# Designing a minibinder for a Tetzosporium hominis M23 domain protein

A tryptophan on a loop is the landmark of this site on the peptidase M23 domain-containing protein of Tetzosporium hominis. The binder is an 83-residue minibinder built around three helices. All structures and outcomes here are a model's predictions, plausible but untested by experiment.

Target sequence, possibly one domain of the protein: MVLPGPLRSAAIITLSKNNEPFEVRAAMSGTVTNIIEDEFIGDAVVLSHENGMETYYRSVTKIKVAIGDEVAQGDAMATSSTNHWNTTAGNHLLFEVKENGQYINPAKYIAF

Starting binder: NNSDANLSPEQRAEIKAEIEEYKPILKEKIKIVEADPKGDRNLVKWGYLVLKRVEGLKDDVEYAARLLLYMLIFFRIEIKRIQ

In silico complex, binder last:
Amino acid sequence: MVLPGPLRSAAIITLSKNNEPFEVRAAMSGTVTNIIEDEFIGDAVVLSHENGMETYYRSVTKIKVAIGDEVAQGDAMATSSTNHWNTTAGNHLLFEVKENGQYINPAKYIAF
Amino acid sequence: NNSDANLSPEQRAEIKAEIEEYKPILKEKIKIVEADPKGDRNLVKWGYLVLKRVEGLKDDVEYAARLLLYMLIFFRIEIKRIQ
Repeated sequence: MVLPGPLRSAAIITLSKNNEPFEVRAAMSGTVTNIIEDEFIGDAVVLSHENGMETYYRSVTKIKVAIGDEVAQGDAMATSSTNHWNTTAGNHLLFEVKENGQYINPAKYIAF
Repeated sequence: NNSDANLSPEQRAEIKAEIEEYKPILKEKIKIVEADPKGDRNLVKWGYLVLKRVEGLKDDVEYAARLLLYMLIFFRIEIKRIQ
């Protein structure tokens, strides 16, 4: 899903599996630097990688990693969750990538 | 949510301009779902809450912009579901 404006180059990828829960896995190897709980967006895991890269795994539940943990590409970190706002949309993951503090297009970092 | 610490004044202004562009789009989408009897009433409520929350987020423009983007995604999904 891409929107107009300067943020248009920064995309959010919404992933779903027929509205069913699915396992959320690390897109690439890194270190867990944050576990976010947010009233509006929901819970998230944040990984730090090399070269100023961060990956954000939002709208998750059953988080099984902790800040400081090292993860390898493909390691399970959490389960997808429903969104607080529209539970009829079912389970989904919002995936975002930052490079040097700025959101960038995450498509090239998805290894599925 | 300290993402604004990495923004230049120019980047902040650009994001603020996009927030002002996104707000009326979201408001239009909220009204579409609100008018449809099949529309999710909880989503309508949260849509209006996000608009209000964004007005209060003077110094965290990246977070405000992401809230609007997330809401636009869910309203698009909902509109497709009810139509």

Binder helices 2 and 3 lie against that tryptophan, W85, and the target's F40, while helix 1 meets the target's N-terminal stretch. Each trial makes substitutions in the baseline, the best binder so far, and is compared with it.

## 1. E18D

Binder E18, in helix 1, rests against target L7. With aspartate there, the ranking is essentially unchanged and the baseline stays. The shorter side chain still reaches L7 and keeps its charge, which probably explains the tolerance.

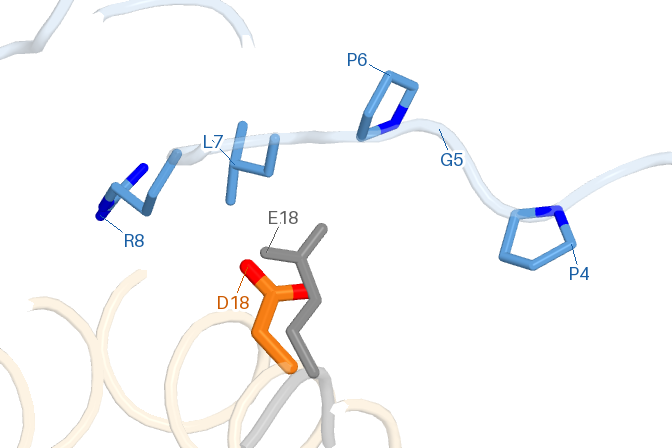
E18D near target P6, L7 and R8, with the old side chain gray, the new one orange and target residues blue. Throughout, dashed lines are the polar contacts of just the one model drawn; only those that persist from model to model count as bonds in the text.

## 2. S3W

Binder S3 lies in the N-terminal loop, with no lasting target contact. Tryptophan brings neither a predicted gain nor a loss, and is not kept. It does reach target I41 and R58, but ordering a flexible tail may cost as much as that packing returns.

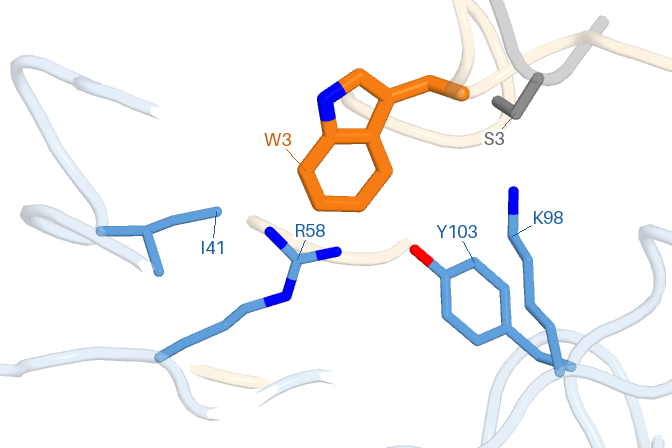
S3W with target I41 and R58.

## 3. L43Y and L49K

In binder helix 2, L43 lies against target W85 and N86, while L49 has no consistent partner. The pair ranks higher and becomes the baseline. Y43 keeps both contacts, and K49 forms a salt bridge with target E39 while leaning on F40. Lysine plausibly suits a spot where an acid adjoins a ring, although neither substitution is tested alone.

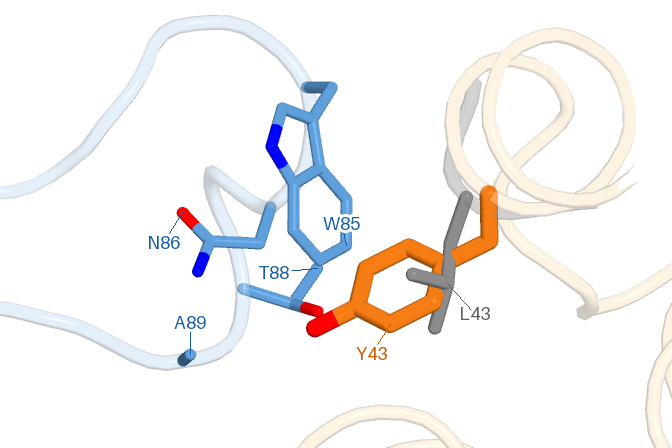
L43Y with target W85, N86 and A89.

## 4. I15V

Binder I15, in helix 1, touches target R8. The valine variant ranks level with the baseline and is set aside. One carbon shorter, V15 only grazes target L7, suggesting that the R8 contact contributes little.

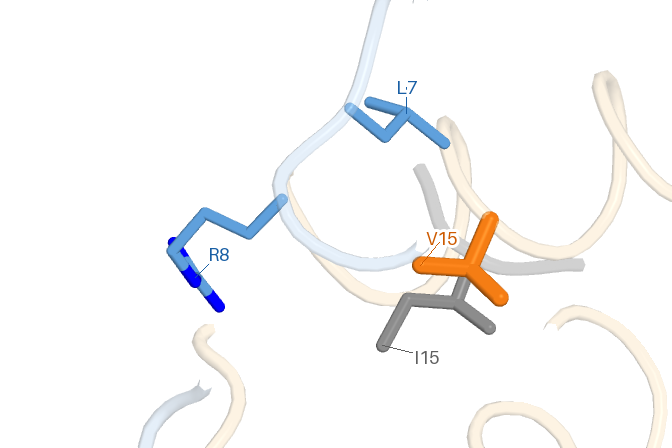
I15V with target L7 and R8.

## 5. A65Q

Binder A65, in helix 3, makes no stable contact with the target. Glutamine gives a predicted gain and is carried forward. Q65 has no regular partner either, though binder F74 now packs against target L94. The contacts offer no direct explanation.

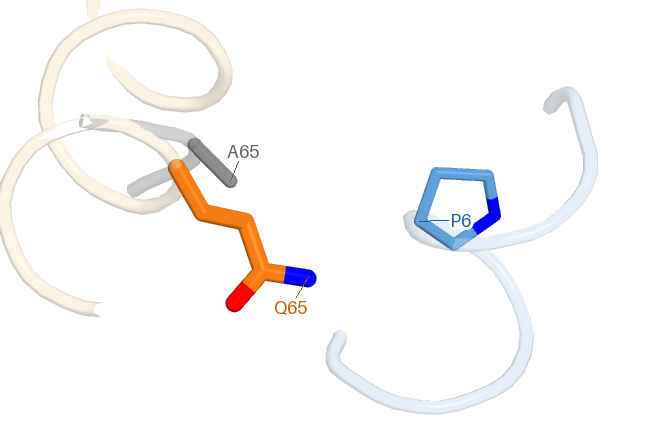
A65Q with target P6.

## 6. Y43K, Y70F and E78L

Binder Y43 lies against target W85. In helix 3, Y70 packs against target I41, W85 and L94 and hydrogen-bonds to N83 and N86, while E78 brushes T88. The result is a predicted loss, so the baseline stands.

K43 keeps W85 and bonds to target T87, and L78 packs against T88. F70, with no hydroxyl, loses its hydrogen bonds and sits against target I41, R58, L94 and E96. Binder L67 also leaves target I41. No single substitution can be blamed.

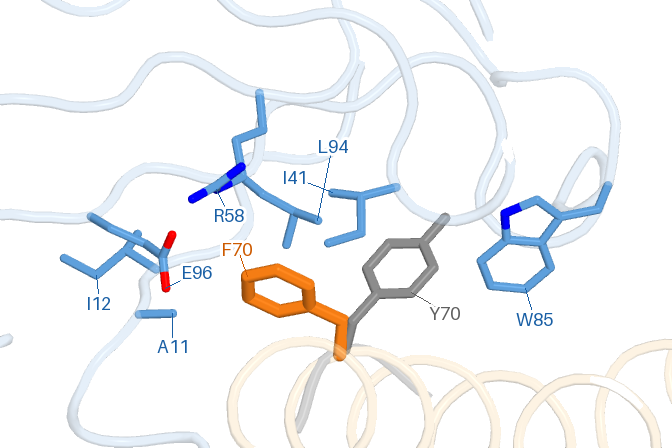
Y70F with target I41, R58, W85, L94 and E96.

## 7. L69K

Binder L69, in helix 3, contacts target L7. Lysine leaves the ranking about where it was and is not adopted. K69 only skims target S9 and I12, while binder R66 comes close to the like-charged target R58 and binder E62 loses its salt bridge to target K98. The contacts do not explain why this costs so little.

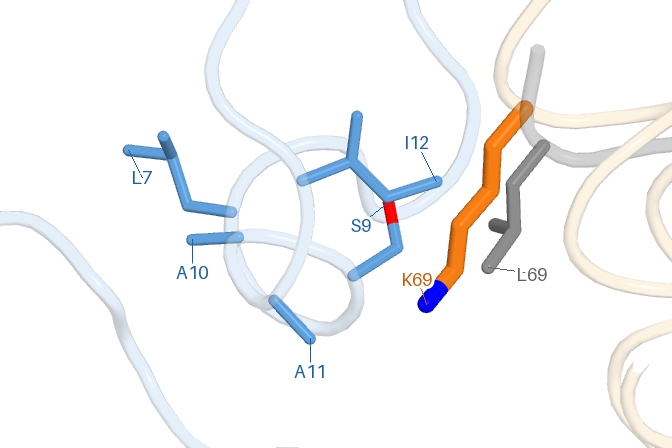
L69K with target L7, S9 and I12.

## 8. Y22H and W46H

Binder Y22, in helix 1, touches target P4, and W46, in helix 2, spans target E39, F40, H84 and W85. The double histidine variant ranks lower and is dropped. H22 meets target L7 instead, and H46 retains only W85. A smaller, more polar ring probably cannot bridge two target loops as tryptophan does, though Y22H may share the cost.

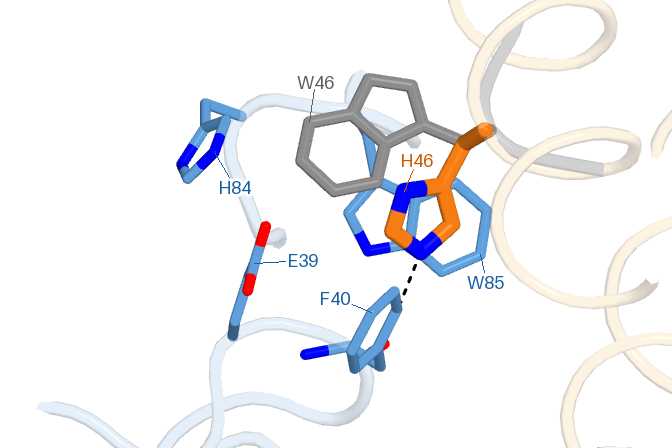
W46H with target E39, F40, H84 and W85.

## 9. E18R and R53D

Binder E18 now lacks a steady partner, while R53, in helix 2, lies against target F40. Reversing both charges causes a large predicted loss, and neither is kept. R18 reaches target L7, but D53 scarcely meets F40. Aspartate lacks arginine's reach and brings negative charge toward an acidic loop, a likely penalty that cannot be separated from the effect of E18R.

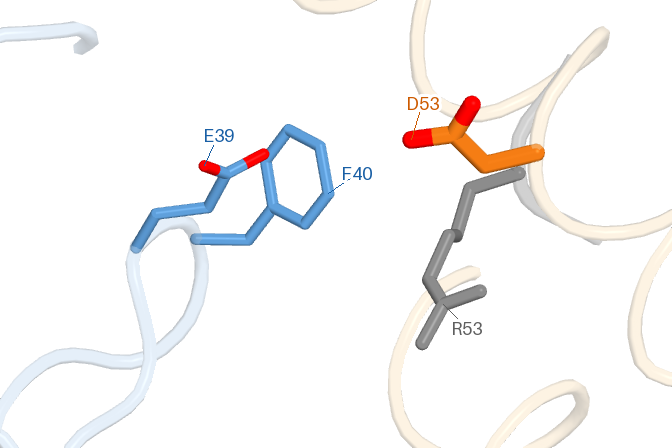
R53D with target E39 and F40.

## 10. D40L

Binder D40, in the loop before helix 2, hydrogen-bonds to target T88. Leucine makes no appreciable difference to the ranking, so aspartate stays. L40 cannot make the bond and only brushes T88, suggesting that this bond is dispensable in the present baseline.

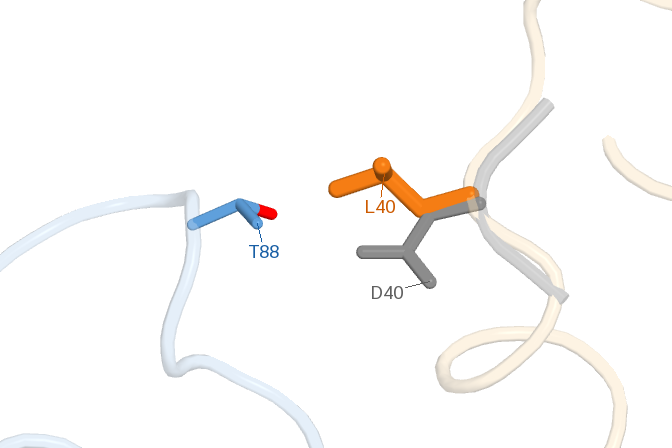
D40L with target T88.

## 11. M71F

Binder M71, in helix 3, packs against target W85. Phenylalanine ranks far higher and enters the baseline. F71 touches both W85 and target F40, and binder Y70 gains a hydrogen bond to target H92. This lone substitution likely succeeds because a broad, rigid ring fills the space between two target aromatics better than flexible methionine.

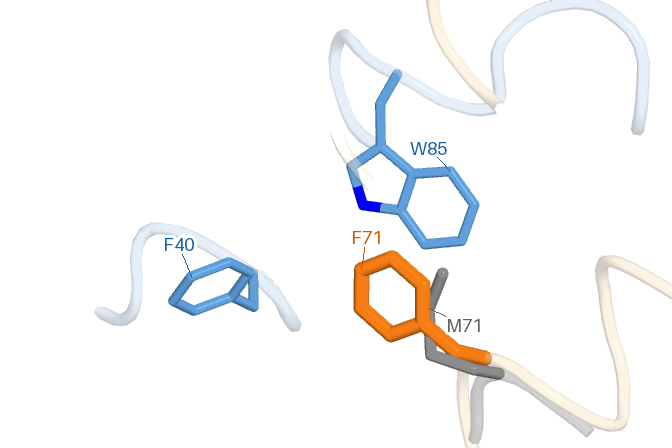
M71F with target F40 and W85.

## 12. V50A and Y63P

Binder V50, in helix 2, contacts target F40, while Y63, early in helix 3, packs against and hydrogen-bonds to target D38. Together the substitutions give a predicted loss and are discarded. A50 still touches F40, but P63 has no steady contact, and binder K49 loses its salt bridge to target E39. The weakened hold on this acidic edge is a plausible cause, and proline may also disturb the helix.

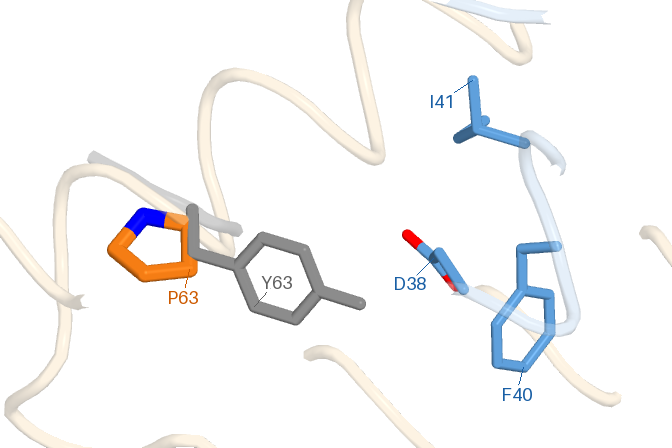
Y63P with target D38, F40 and I41.

## 13. N42S, L69F and Y70A

Binder N42, at the start of helix 2, touches target W85, and L69 grazes target A10 and I12. Y70 packs against target I41, W85 and L94 and bonds to N83, N86 and H92. The combination ranks higher, and all three are carried forward.

S42 hydrogen-bonds to target N86, F69 packs against target P6, and A70 only brushes I41 and L94. Elsewhere, binder D40 bonds to N86, binder R66 bonds to the backbone of target S9, and binder Q11 reaches target Q102. Removing the bulky tyrosine may let the binder settle differently, but the gain belongs to the set.

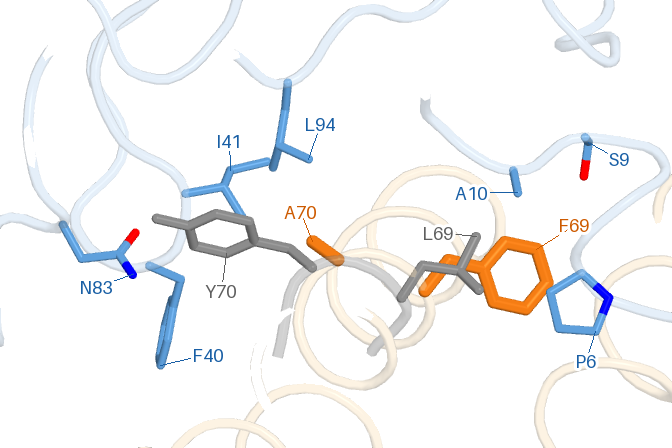
Y70A and L69F with target P6, I41 and L94.

## 14. S42P and L67V

Binder S42 bonds to target N86, and L67, in helix 3, packs against target F40 and I41. A large predicted loss follows, and the baseline is retained. V67 keeps both partners, but P42 merely touches N86. The binder shifts, losing its D40 bond to N86 and its Y43 contact with target W85. Proline's inability to donate a hydrogen bond may matter, as may valine's poorer fit in a helix.

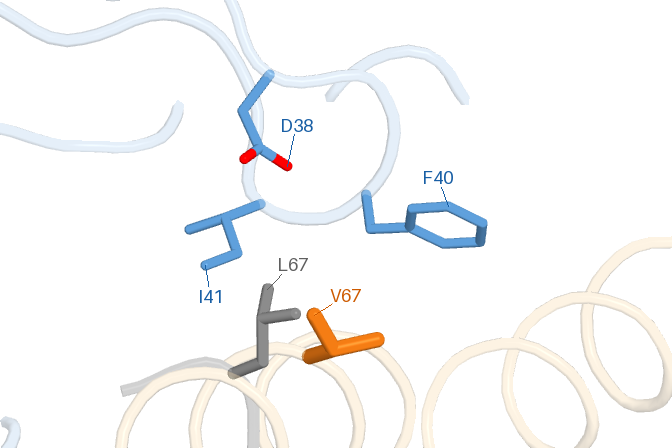
L67V with target F40 and I41.

## 15. S42N, Y43L and A70Y

These substitutions restore three starting residues. In the baseline, binder S42 bonds to target N86, Y43 covers target W85 and A89, and A70 lightly touches target I41 and L94. The variant ranks far lower and is not kept.

The binder moves: N42 bonds to the backbone of target H84, L43 keeps only W85, and Y70 makes extensive contacts, including bonds to target R58 and E96. Both bonds to N86 disappear. A well-connected tyrosine apparently does not compensate for the altered placement.

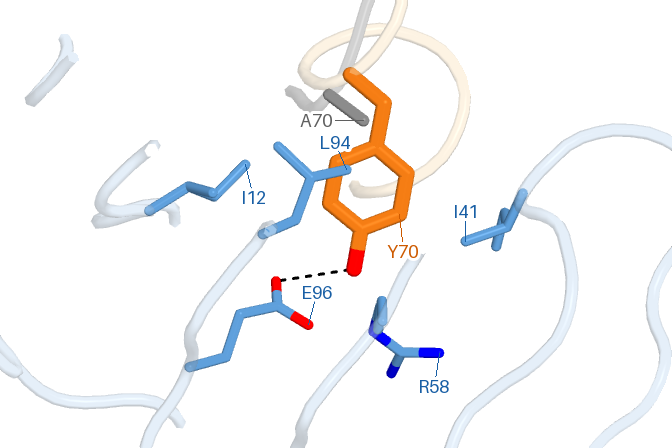
A70Y with target I12, I41, R58, L94 and E96.

## 16. S42F

Here only binder S42, the hydrogen-bond partner of target N86, changes. The predicted loss is large, so serine stays. The model cannot place the variant with confidence, leaving no reliable contacts to read. Phenylalanine cannot supply the bond and may be too bulky beside the target's W85 loop.

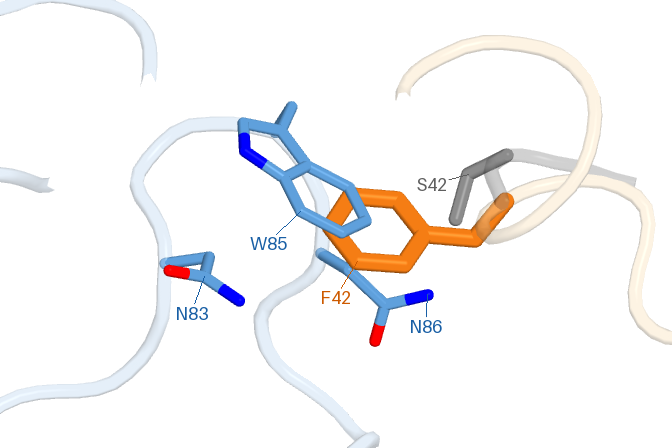
S42F, laid onto the baseline's pose, with target N83, W85 and N86.

## 17. D40F

Binder D40 now bonds to target N86. With phenylalanine the design ranks far lower, and the baseline holds. Again no trustworthy placement emerges. Leucine was tolerated when D40 bonded to target T88, so either the N86 bond matters more or the ring is harder to accommodate.

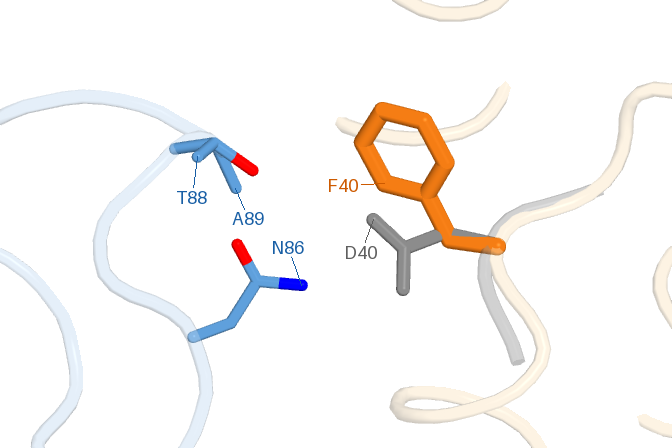
D40F, laid onto the baseline's pose, with target N86, T88 and A89.

## 18. Y22F

Binder Y22 rests against target P6. Removing its hydroxyl produces a large predicted loss, and tyrosine is retained. F22 has no steady contact, and the binder shifts, breaking the bonds from its S42 to target N86 and its R66 to target S9. Y22 showed no hydrogen bond to the target, so the contacts leave this sensitivity unexplained.

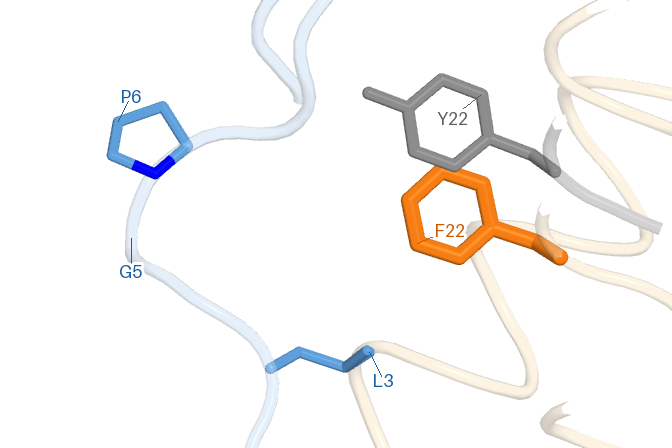
Y22F with target L3, G5 and P6.

## The best design

The design from trial 13 ranks far higher than the start and has a confidently predicted interface. It carries N42S, L43Y, L49K, A65Q, L69F, Y70A and M71F.

Final binder: NNSDANLSPEQRAEIKAEIEEYKPILKEKIKIVEADPKGDRSYVKWGYKVLKRVEGLKDDVEYAQRLLFAFLIFFRIEIKRIQ

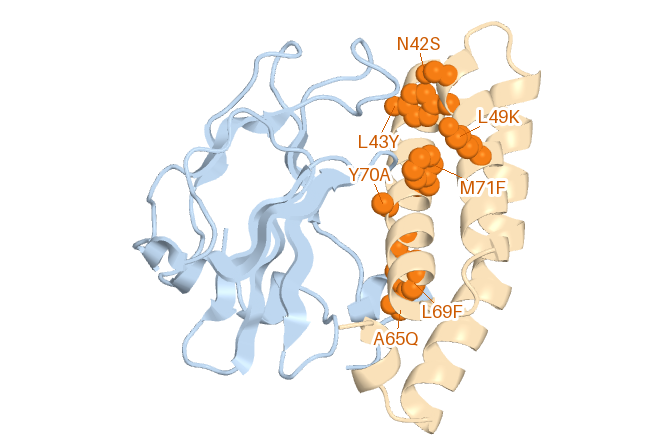
The whole final complex, with the target pale blue, the binder pale orange and side chains that differ from the start as orange spheres.

## What this target wants

The predictions favor aromatic cover for target F40 and W85. Binder W46 and F71 each span both, with F71 the best-supported single improvement. Binder V50, R53 and L67 add packing on F40, and Y43 and F74 on W85.

Around this core, the model favors matched polar partners. Binder K49 pairs with target E39, Y63 with D38, E62 with K98, R66 with E96, and E14 and E18 with R8. Small polar side chains at binder positions 40 and 42 hold target N86. Binder Y22 and F69 cover target P6, while I73 and I77 meet target I13. Alanine at binder position 70 is favored in combination with S42 and F69.

The predictions argue against phenylalanine at binder positions 22, 40 and 42. Shrinking W46, making position 53 acidic and placing proline at 42 or 63 also look unfavorable, though each is tested only alongside another substitution. Extra contacts alone, such as those from the binder's N-terminal tail, need not improve predicted binding.